# A helical minibinder for a DUF1934 protein

The site chosen on this DUF1934 domain-containing protein from Erysipelotrichaceae posed a problem of mixed chemistry. Its strands displayed isoleucines, methionines and aromatic rings, while its loops were rich in glutamate. Burying nonpolar side chains is generally favorable, but stripping water from a carboxylate is costly, and a binder here had to cope with both kinds of surface side by side.

Target sequence: MKRHVQLIELASNKKTFDKEAEVHAVGKAGLEIIMENPEAAGREIWKIFEDSALIDSLYENSIRMIIRKGHPLRMLIRTEFGDMEMEADLIRYECIHQNHQTRAILEYSIPESDEIIGFELKIL

Starting minibinder, 67 residues: MSEEEKEELEKEVLAYLEEVAPEIDDEEFFRRLARVVFSLGEEGPAKFEIAKALAERLVEEKKEAEQ

Folding the sequences together gives this model.
């Protein structure tokens, strides 16, 4: 069903998605959020669970991020150069259901970068 | 982003990659890599950070392959 979804980059407080998206139940406690980006001919699919998440960014190139609390963040990246796996330090993953809303918070750092990358997904 | 802004950003990425790895004499490699970095960057600033890390790894692999 369609729900209003916001995806916010925490460092800048910029909303990179702020419109309706398909939200589906996955199993008992999981949610799948499909954020279409037709202008770039791609989409992001977030599957969020209490202690884990799977994020697929499906464009010309693809990135699959595999998130499990207590484990490094794994990234599986496919480009014209082939497939590559990278790891990042998972700093925070939270999935909170309150007041008929859902918030997922993800923070991580890539060893080659000085930046902490963070997102908040809100299902309103 | 306009087409002009896209072209400028891609050129900036290309110039950067050639500057950090001058020992690689392969313009086609840099052009393809810049396209990948730009394509990921269009998805958002977080993807651009991932793209920079990916590019550094691919440049290092290219250097090792040429030695």
């Amino acid at each position: 069903m369609k729900r209003h979804v916001q995806l916010i980059e925490l460092a800048s407080n910029k909303k990179t998605f702020d419109k309706e998206a398909e939200v589906h139940a996955v199993g008992k406690a999981g949610l799948e959020i499909i954020m279409e980006n037709p202008e770039a001919a791609g989409r992001e699919i977030w599957k969020i669970f209490e202690d884990s998440a799977l994020i697929d960014s499906l464009y010309e190139n693809s990135i699959r991020m595999i998130i499990r609390k207590g484990h490094p963040l794994r990234m599986l990246i496919r480009t014209e150069f082939g497939d590559m796996e990278m790891e990042a330090d998972l700093i925070r993953y939270e999935c909170i259901h309150q007041n008929h809303q859902t918030r997922a918070i993800l923070e991580y750092s890539i060893p080659e970068s000085d930046e902490i990358i963070g997102f908040e997904l809100k299902i309103l | 982003m306009s087409e002009e802004e896209k072209e400028e950003l891609e050129k900036e990425v290309l110039a950067y990659l050639e500057e950090v790895a001058p020992e690689i004499d392969d313009e086609e490699f840099f052009r393809r890599l810049a396209r990948v970095v730009f394509s990921l960057g269009e998805e958002g600033p977080a993807k651009f950070e991932i793209a920079k890390a990916l590019a550094e790894r691919l440049v290092e692999e290219k250097k090792e392959a040429e030695q």

The binder faced the target with its second and third helices. Each variant was made from the best design up to that point, the current lead, and compared with it. Binding was never measured; all structures and outcomes came from a structure prediction model. Substitutions were always in the binder, and target residues are identified as such.

1. The first variant combined Leu33Phe in helix 2 with Leu54Gln in helix 3. Leu33 had rested against the target's Phe81, and Leu54 against its Met84. In this variant, predicted recognition of the target was far poorer. No reliable complex emerged, so new contacts could not be read. A bulkier ring at one nonpolar contact or a polar amide at the other could each have been responsible.

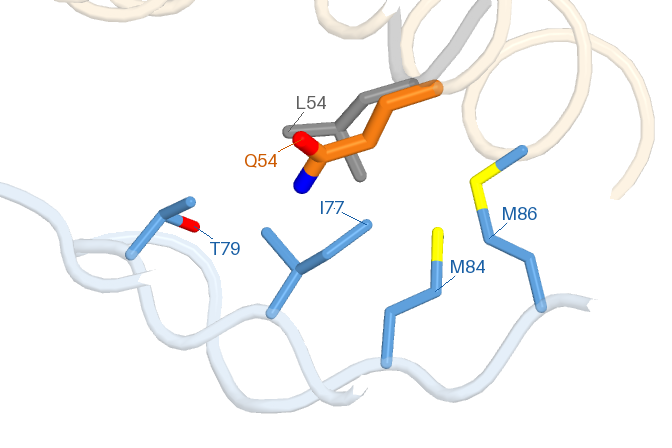
Leu54Gln is shown with target Ile77, Thr79, Met84 and Met86, with the old side chain gray, the new one orange and target residues blue. Here and below, any dashes link polar atoms that lie close in one sampled model; the discussion ignores those that don't recur across predictions.

2. Leu33Arg came with Glu61Asp, altering the leucine beside target Phe81 and a helix 3 glutamate that only grazed target Met84. The variant's computed affinity, compared with that of the current lead, was much lower. Its position on the target was uncertain. Putting a charge into a nonpolar contact seemed the likelier cause, although neither substitution was tested alone.

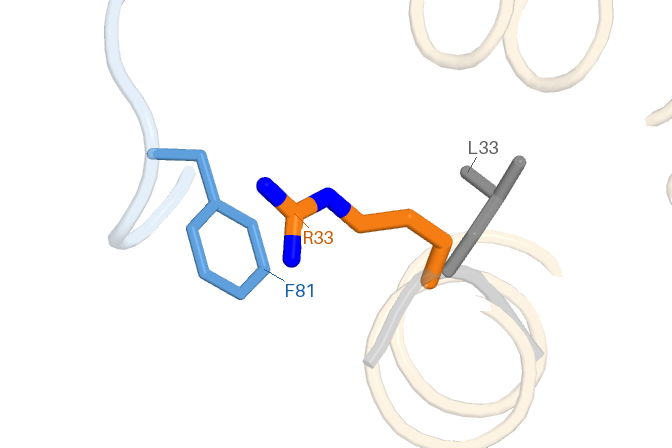
Leu33Arg is shown beside target Phe81.

3. Val36Asn changed a helix 2 valine that lay against the target's Thr79, Glu80 and Phe81, where a strand ran into a loop. With Val36Asn, the modelled association seemed to deteriorate sharply, and no dependable arrangement was found. Asparagine is close to valine in size, so polarity was a plausible explanation: an amide that leaves water needs hydrogen-bond partners in return.

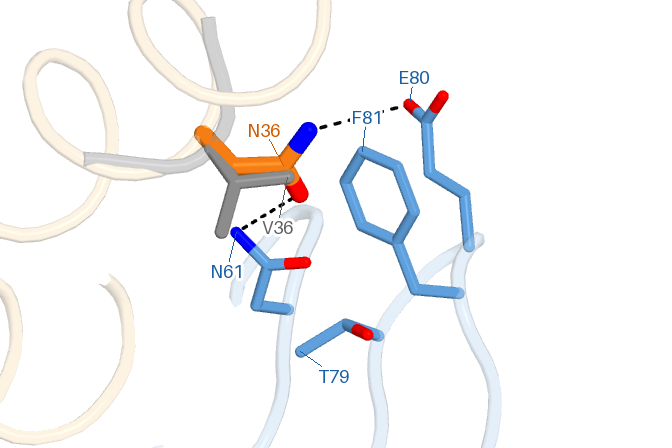
Val36Asn is shown with target Asn61, Thr79, Glu80 and Phe81.

4. Arg32Gln and Glu43Pro both fell in helix 2. Arg32 had lain along target Glu80 and Phe81, forming a salt bridge with the glutamate, while Glu43 had touched target Tyr59. Given this pair, the binder was expected to bind far worse. It could not be placed with confidence. Glutamine cannot form a salt bridge and proline restricts the backbone, so either might have contributed.

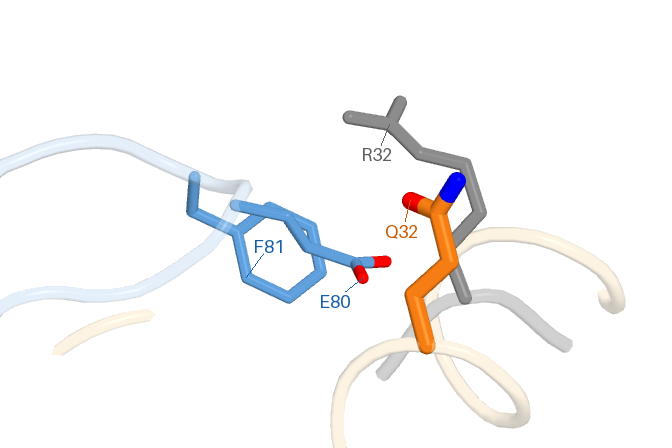
Arg32Gln is shown with target Glu80 and Phe81.

5. Leu40Tyr replaced a helix 2 leucine in contact with the target's strand residues Asn61 and Ile63. Assessed against the target, the variant showed a large predicted loss in affinity. The larger, stiffer side chain may have been hard to accommodate in this particular sequence, but there was no trustworthy complex in which to check that idea.

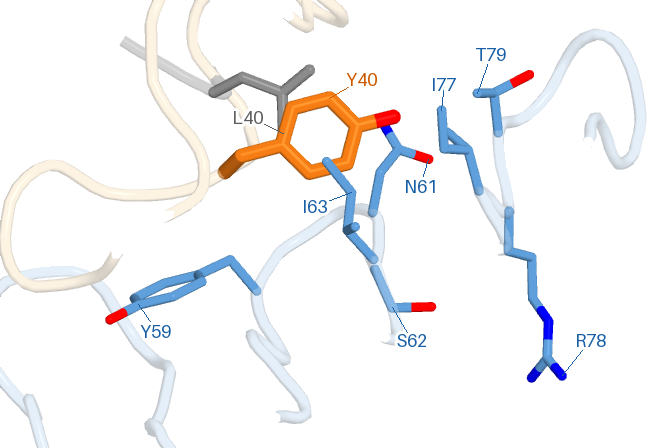
Leu40Tyr is shown among target residues including Tyr59, Asn61, Ile63 and Ile77.

6. Arg35His was paired with Leu58Arg. Arg35, in helix 2, had no consistent partner, whereas Leu58, in helix 3, had met target Phe81 and Met84. In this variant, modelled recognition was much poorer, and the binding geometry was unresolved. Suspicion fell mainly on the charge introduced beside nonpolar target side chains, though the histidine could not be cleared.

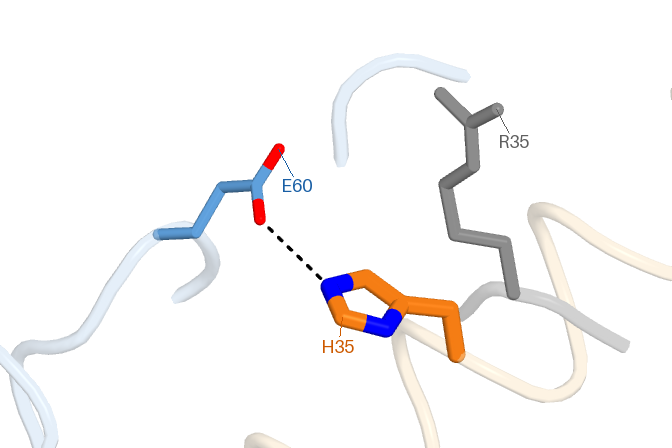
Arg35His is shown near target Glu60.

7. Leu33Tyr changed only the leucine that rested on target Phe81. The variant's predicted affinity was far below that of the current lead, still the starting design. No credible complex was obtained. Aromatic rings often pair well, but only with suitable room and orientation, and this position apparently suited the smaller aliphatic leucine.

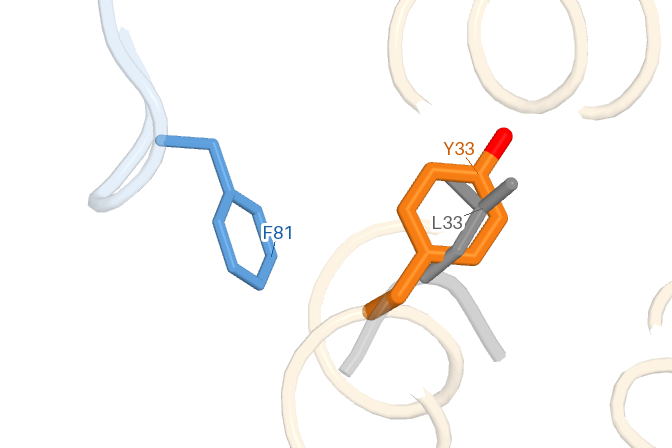
Leu33Tyr is shown beside target Phe81.

8. Ala51Gly removed a methyl group from a helix 3 position with no persistent target contact. With Ala51Gly, the computed association seemed to improve, and this variant became the current lead. Glycine made no regular contact either, and the binder's Leu40 lost its close fit against target Asn61 and Ile63. The contacts did not explain the gain. Glycine usually destabilizes a helix, but here it may have let the helices settle differently.

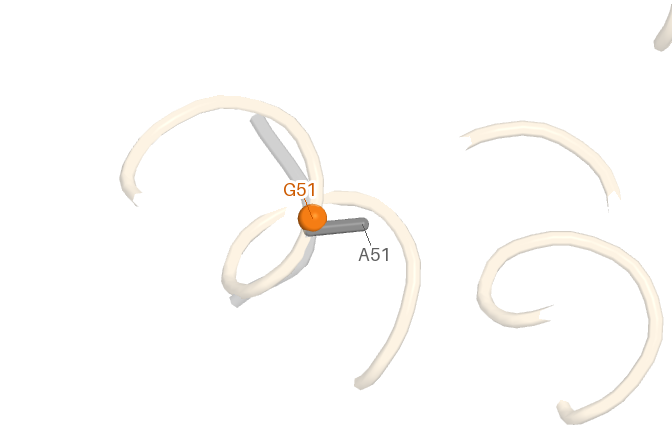
Ala51Gly is shown with no target residue near enough to be drawn.

9. Val36His, made with Gly51 now in place, replaced the valine nestled against target Thr79, Glu80 and Phe81. Given this substitution, the binder was predicted to bind much worse. Its placement was too uncertain to interpret. Histidine and the earlier asparagine differ in shape but are both polar, which suggested that this spot favored a compact nonpolar group.

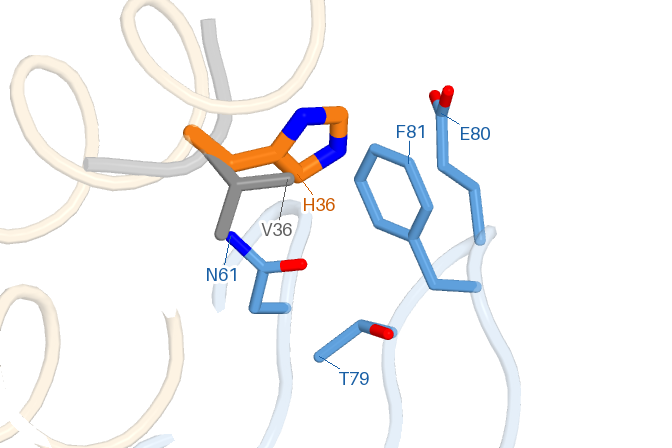
Val36His is shown with target Asn61, Thr79, Glu80 and Phe81.

10. Arg32His exchanged the arginine that paired with target Glu80 and leaned on target Phe81. The computed result was a loss in affinity. His32 still touched target Phe81 but no longer reached Glu80, while the binder's Leu40 regained contact with target Asn61. Histidine is shorter than arginine and mostly uncharged at neutral pH, so the missing salt bridge was the likely cost.

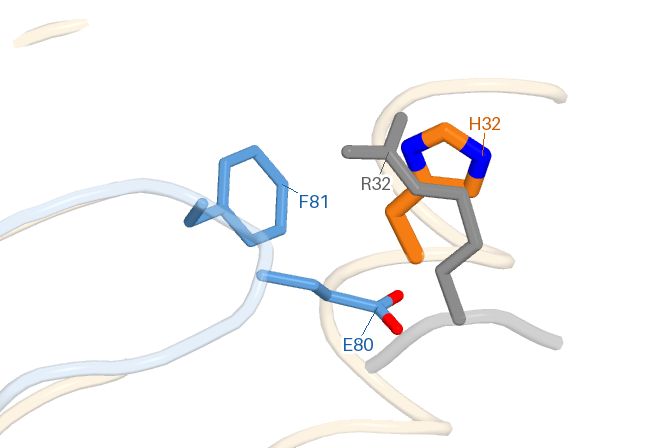
Arg32His is shown with target Glu80 and Phe81.

11. Glu43Phe accompanied Ile50Met. Glu43 had touched target Tyr59 while sitting near the like charge of target Glu44; Ile50, in helix 3, had fitted among target Ile63, Met75 and Ile110. In this variant, predicted recognition was far poorer. Phe43 and Met50 kept the old packing partners, and Met50 also reached target Met65 and Tyr108. Elsewhere, binder Leu40 and Leu54 gained target Ile63 and Ile77, respectively, while binder Arg57 lost target Met84. Broader contact thus did not mean a better design. Methionine's flexibility may have carried a cost, but the effects could not be separated.

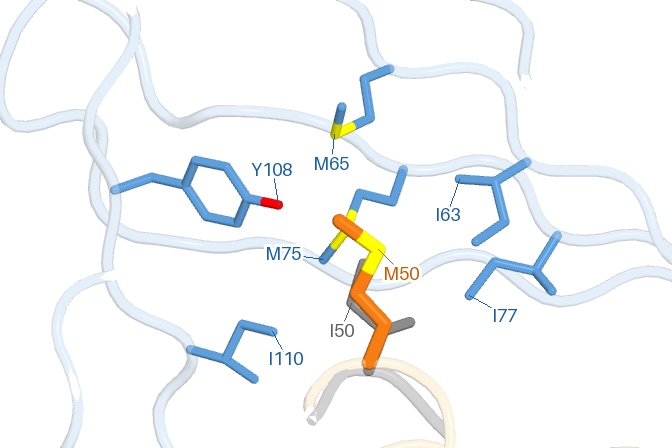
Ile50Met is shown with target Ile63, Met65, Met75, Ile77, Tyr108 and Ile110.

12. Val36His was next combined with Leu58Glu. The valine had met target Thr79, Glu80 and Phe81, and the leucine target Phe81 and Met84. Compared with the current lead, the variant had much lower modelled affinity. His36 hydrogen-bonded to target Thr79 and touched its Phe81 and Met84, but Glu58 found no lasting partner. Binder Leu40 and Glu43 gained interactions with target Asn61, while salt bridges disappeared between binder Arg32 and target Glu80 and between binder Lys47 and target Glu44. The interface had apparently shifted, giving up more than its new hydrogen bonds repaid.

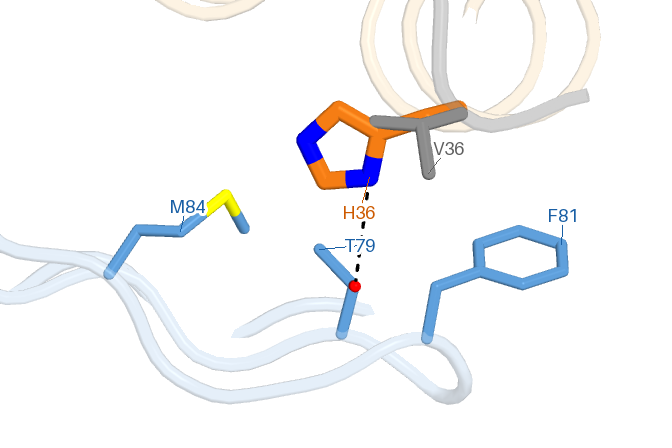
Val36His is shown with target Thr79, Phe81 and Met84, the old binder laid onto the new pose.

13. Another variant joined Val36His to Glu43Phe, changing the valine beside target Thr79, Glu80 and Phe81 and the glutamate near target Tyr59 and Glu44. With both, the predicted association seemed to deteriorate severely, leaving no well-defined complex. Val36His alone had done likewise, so this said little about Phe43, except that removing a possible charge repulsion brought no rescue.

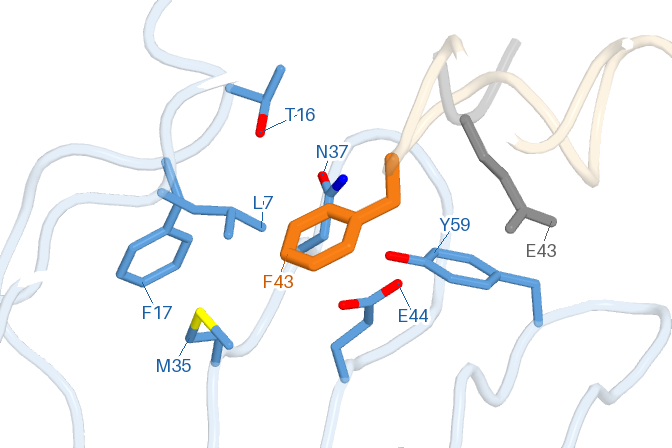
Glu43Phe is shown among target residues including Phe17, Met35, Glu44 and Tyr59.

14. Leu33Ser put a small polar residue in place of the leucine against target Phe81. Given serine, the binder was expected to bind far worse. Ser33 scarcely reached the ring. Binder Leu40 gained target Ile63, and binder Arg57 left target Met86 and hydrogen-bonded to the backbone of target Glu85. Together with the tyrosine result, this suggested that position 33 needed both leucine's size and its nonpolar character.

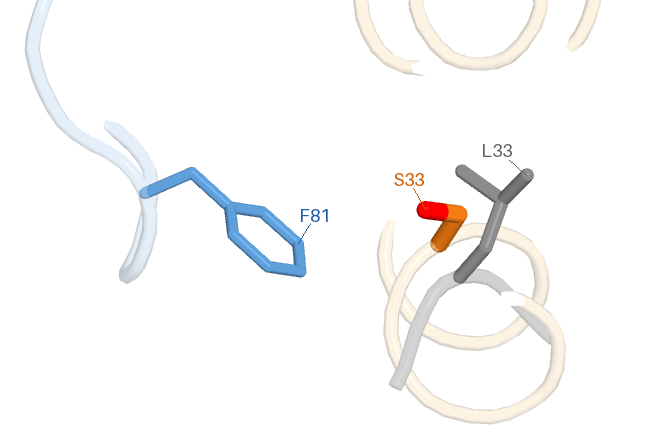
Leu33Ser is shown beside target Phe81.

15. Arg32Ile and Leu58Gly altered residues that both touched target Phe81; the arginine also paired with target Glu80, and the leucine met target Met84. The prediction for this variant was a large loss in affinity. No convincing binding mode remained. Isoleucine offers no charge and glycine no side chain, so either could have loosened the hold on this region.

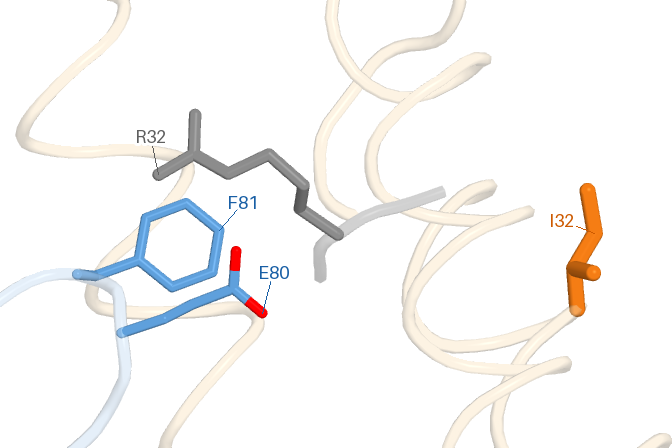
Arg32Ile is shown with target Glu80 and Phe81, the variant laid onto the earlier design's pose.

16. Ala46Met lengthened a side chain early in helix 3 that had sat against target Phe119. In the Ala46Met variant, computed recognition was poorer. Met46 retained that contact and extended to target Glu9 and Ile117, so the contacts alone gave no explanation. Perhaps alanine already filled the space well, and confining a long, flexible chain cost more than it returned.

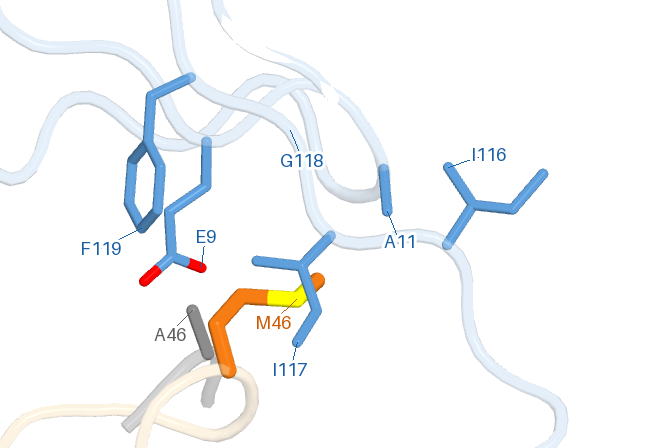
Ala46Met is shown among target residues including Glu9, Ile117 and Phe119.

17. Glu56Ile and Glu61Gln replaced helix 3 glutamates that had only brushed target Glu112 and Met84, respectively. The variant's predicted affinity was higher than that of the current lead, and both substitutions were carried forward alongside Gly51. Ile56 now lay against target Glu112, while Gln61 remained marginal to target Met84. The closer contact may have helped, as may reduced negative charge facing an acidic site, but neither substitution could take sole credit.

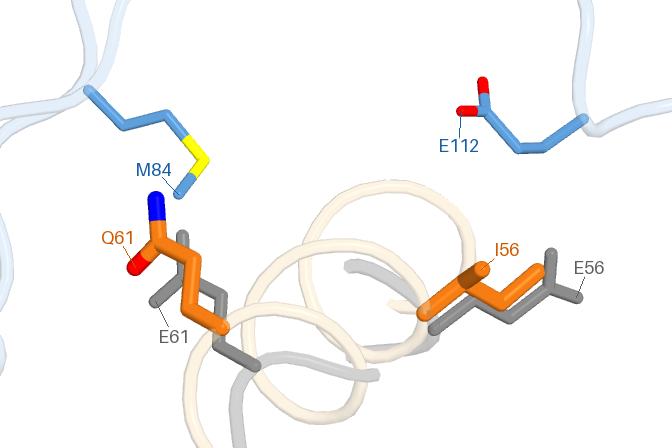
Glu56Ile and Glu61Gln are shown with target Met84 and Glu112.

18. Glu7Ala came with Glu43Gln. Glu7, in helix 1, had no regular target partner, and Glu43 had rested on target Tyr59. With this pair, the modelled association seemed to hold, and the current lead was retained. Gln43 preserved the tyrosine contact, and binder Leu40 picked up target Ile63. The charge at position 43 therefore appeared dispensable, and removing glutamates was not automatically beneficial.

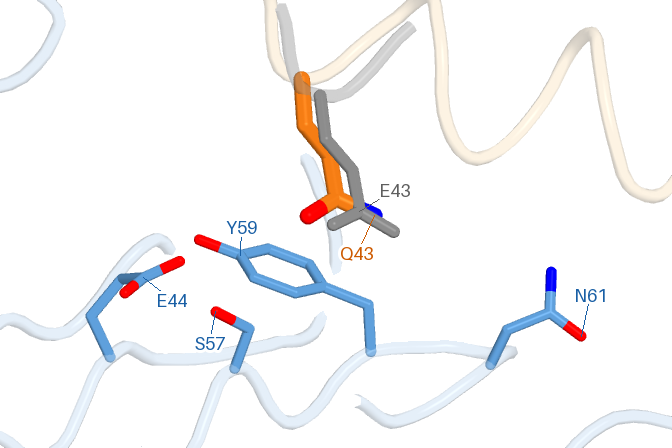
Glu43Gln is shown with target Glu44, Ser57, Tyr59 and Asn61.

19. Ser39Arg and Leu40Tyr changed neighbors in helix 2. In the current lead, Ser39 hydrogen-bonded to target Glu60, and Leu40 only skimmed target Asn61 and Ile63. Given both substitutions, the binder was predicted to bind worse. Arg39 formed a salt bridge with target Glu60, and Tyr40 settled against target Asn61 and Ile63, contacts that did not account for the decline. Tyrosine was a reasonable suspect because it had fared poorly alone, although in an earlier sequence.

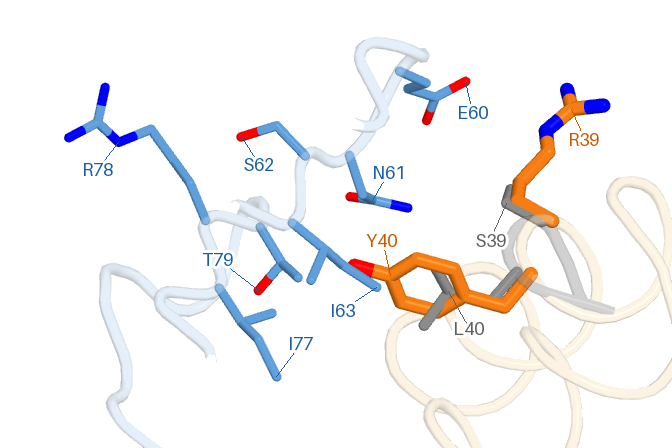
Ser39Arg and Leu40Tyr are shown among target residues including Glu60, Asn61, Ile63 and Ile77.

The best design overall was variant 17, carrying Ala51Gly, Glu56Ile and Glu61Gln. Its predicted binding was far better than that of the starting design, and its interface was modelled with confidence.

Final sequence: MSEEEKEELEKEVLAYLEEVAPEIDDEEFFRRLARVVFSLGEEGPAKFEIGKALAIRLVEQKKEAEQ

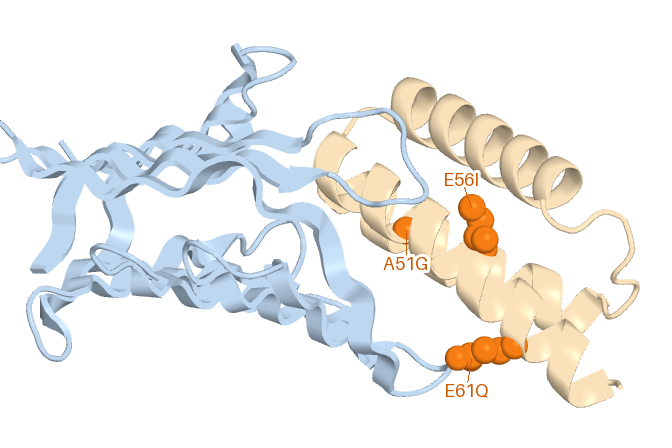
The whole final complex is shown with the target pale blue, the binder pale orange and side chains that differ from the start as orange spheres.

The predictions most clearly favored a closely fitted nonpolar surface around the target's Phe81 and Met84, supplied by binder Phe29, Leu33, Val36, Leu54 and Leu58. Single substitutions supported a medium aliphatic side chain at position 33, a compact nonpolar one at 36, and a long positive one at 32 to reach target Glu80. Evidence for the leucines at 54 and 58 came only from paired changes, and Phe29 was never varied. Elsewhere, the predictions favored a small residue at 46 against target Phe119 and, less certainly, isoleucine at 50 among target Ile63, Met75 and Ile110.

Around these patches, the favored design met target Glu60, Glu44 and Glu112 with binder Arg35, Lys47 and Arg57, respectively, although none of these salt bridges was tested in isolation. The predictions also preferred glycine at 51 and the uncharged pair Ile56 and Gln61, and they tolerated glutamine at 43. They argued against polar or charged groups in the nonpolar patch, against giving up the arginine at 32, and against enlarging positions 33, 36, 40 or 46, even where a larger side chain touched more of the target.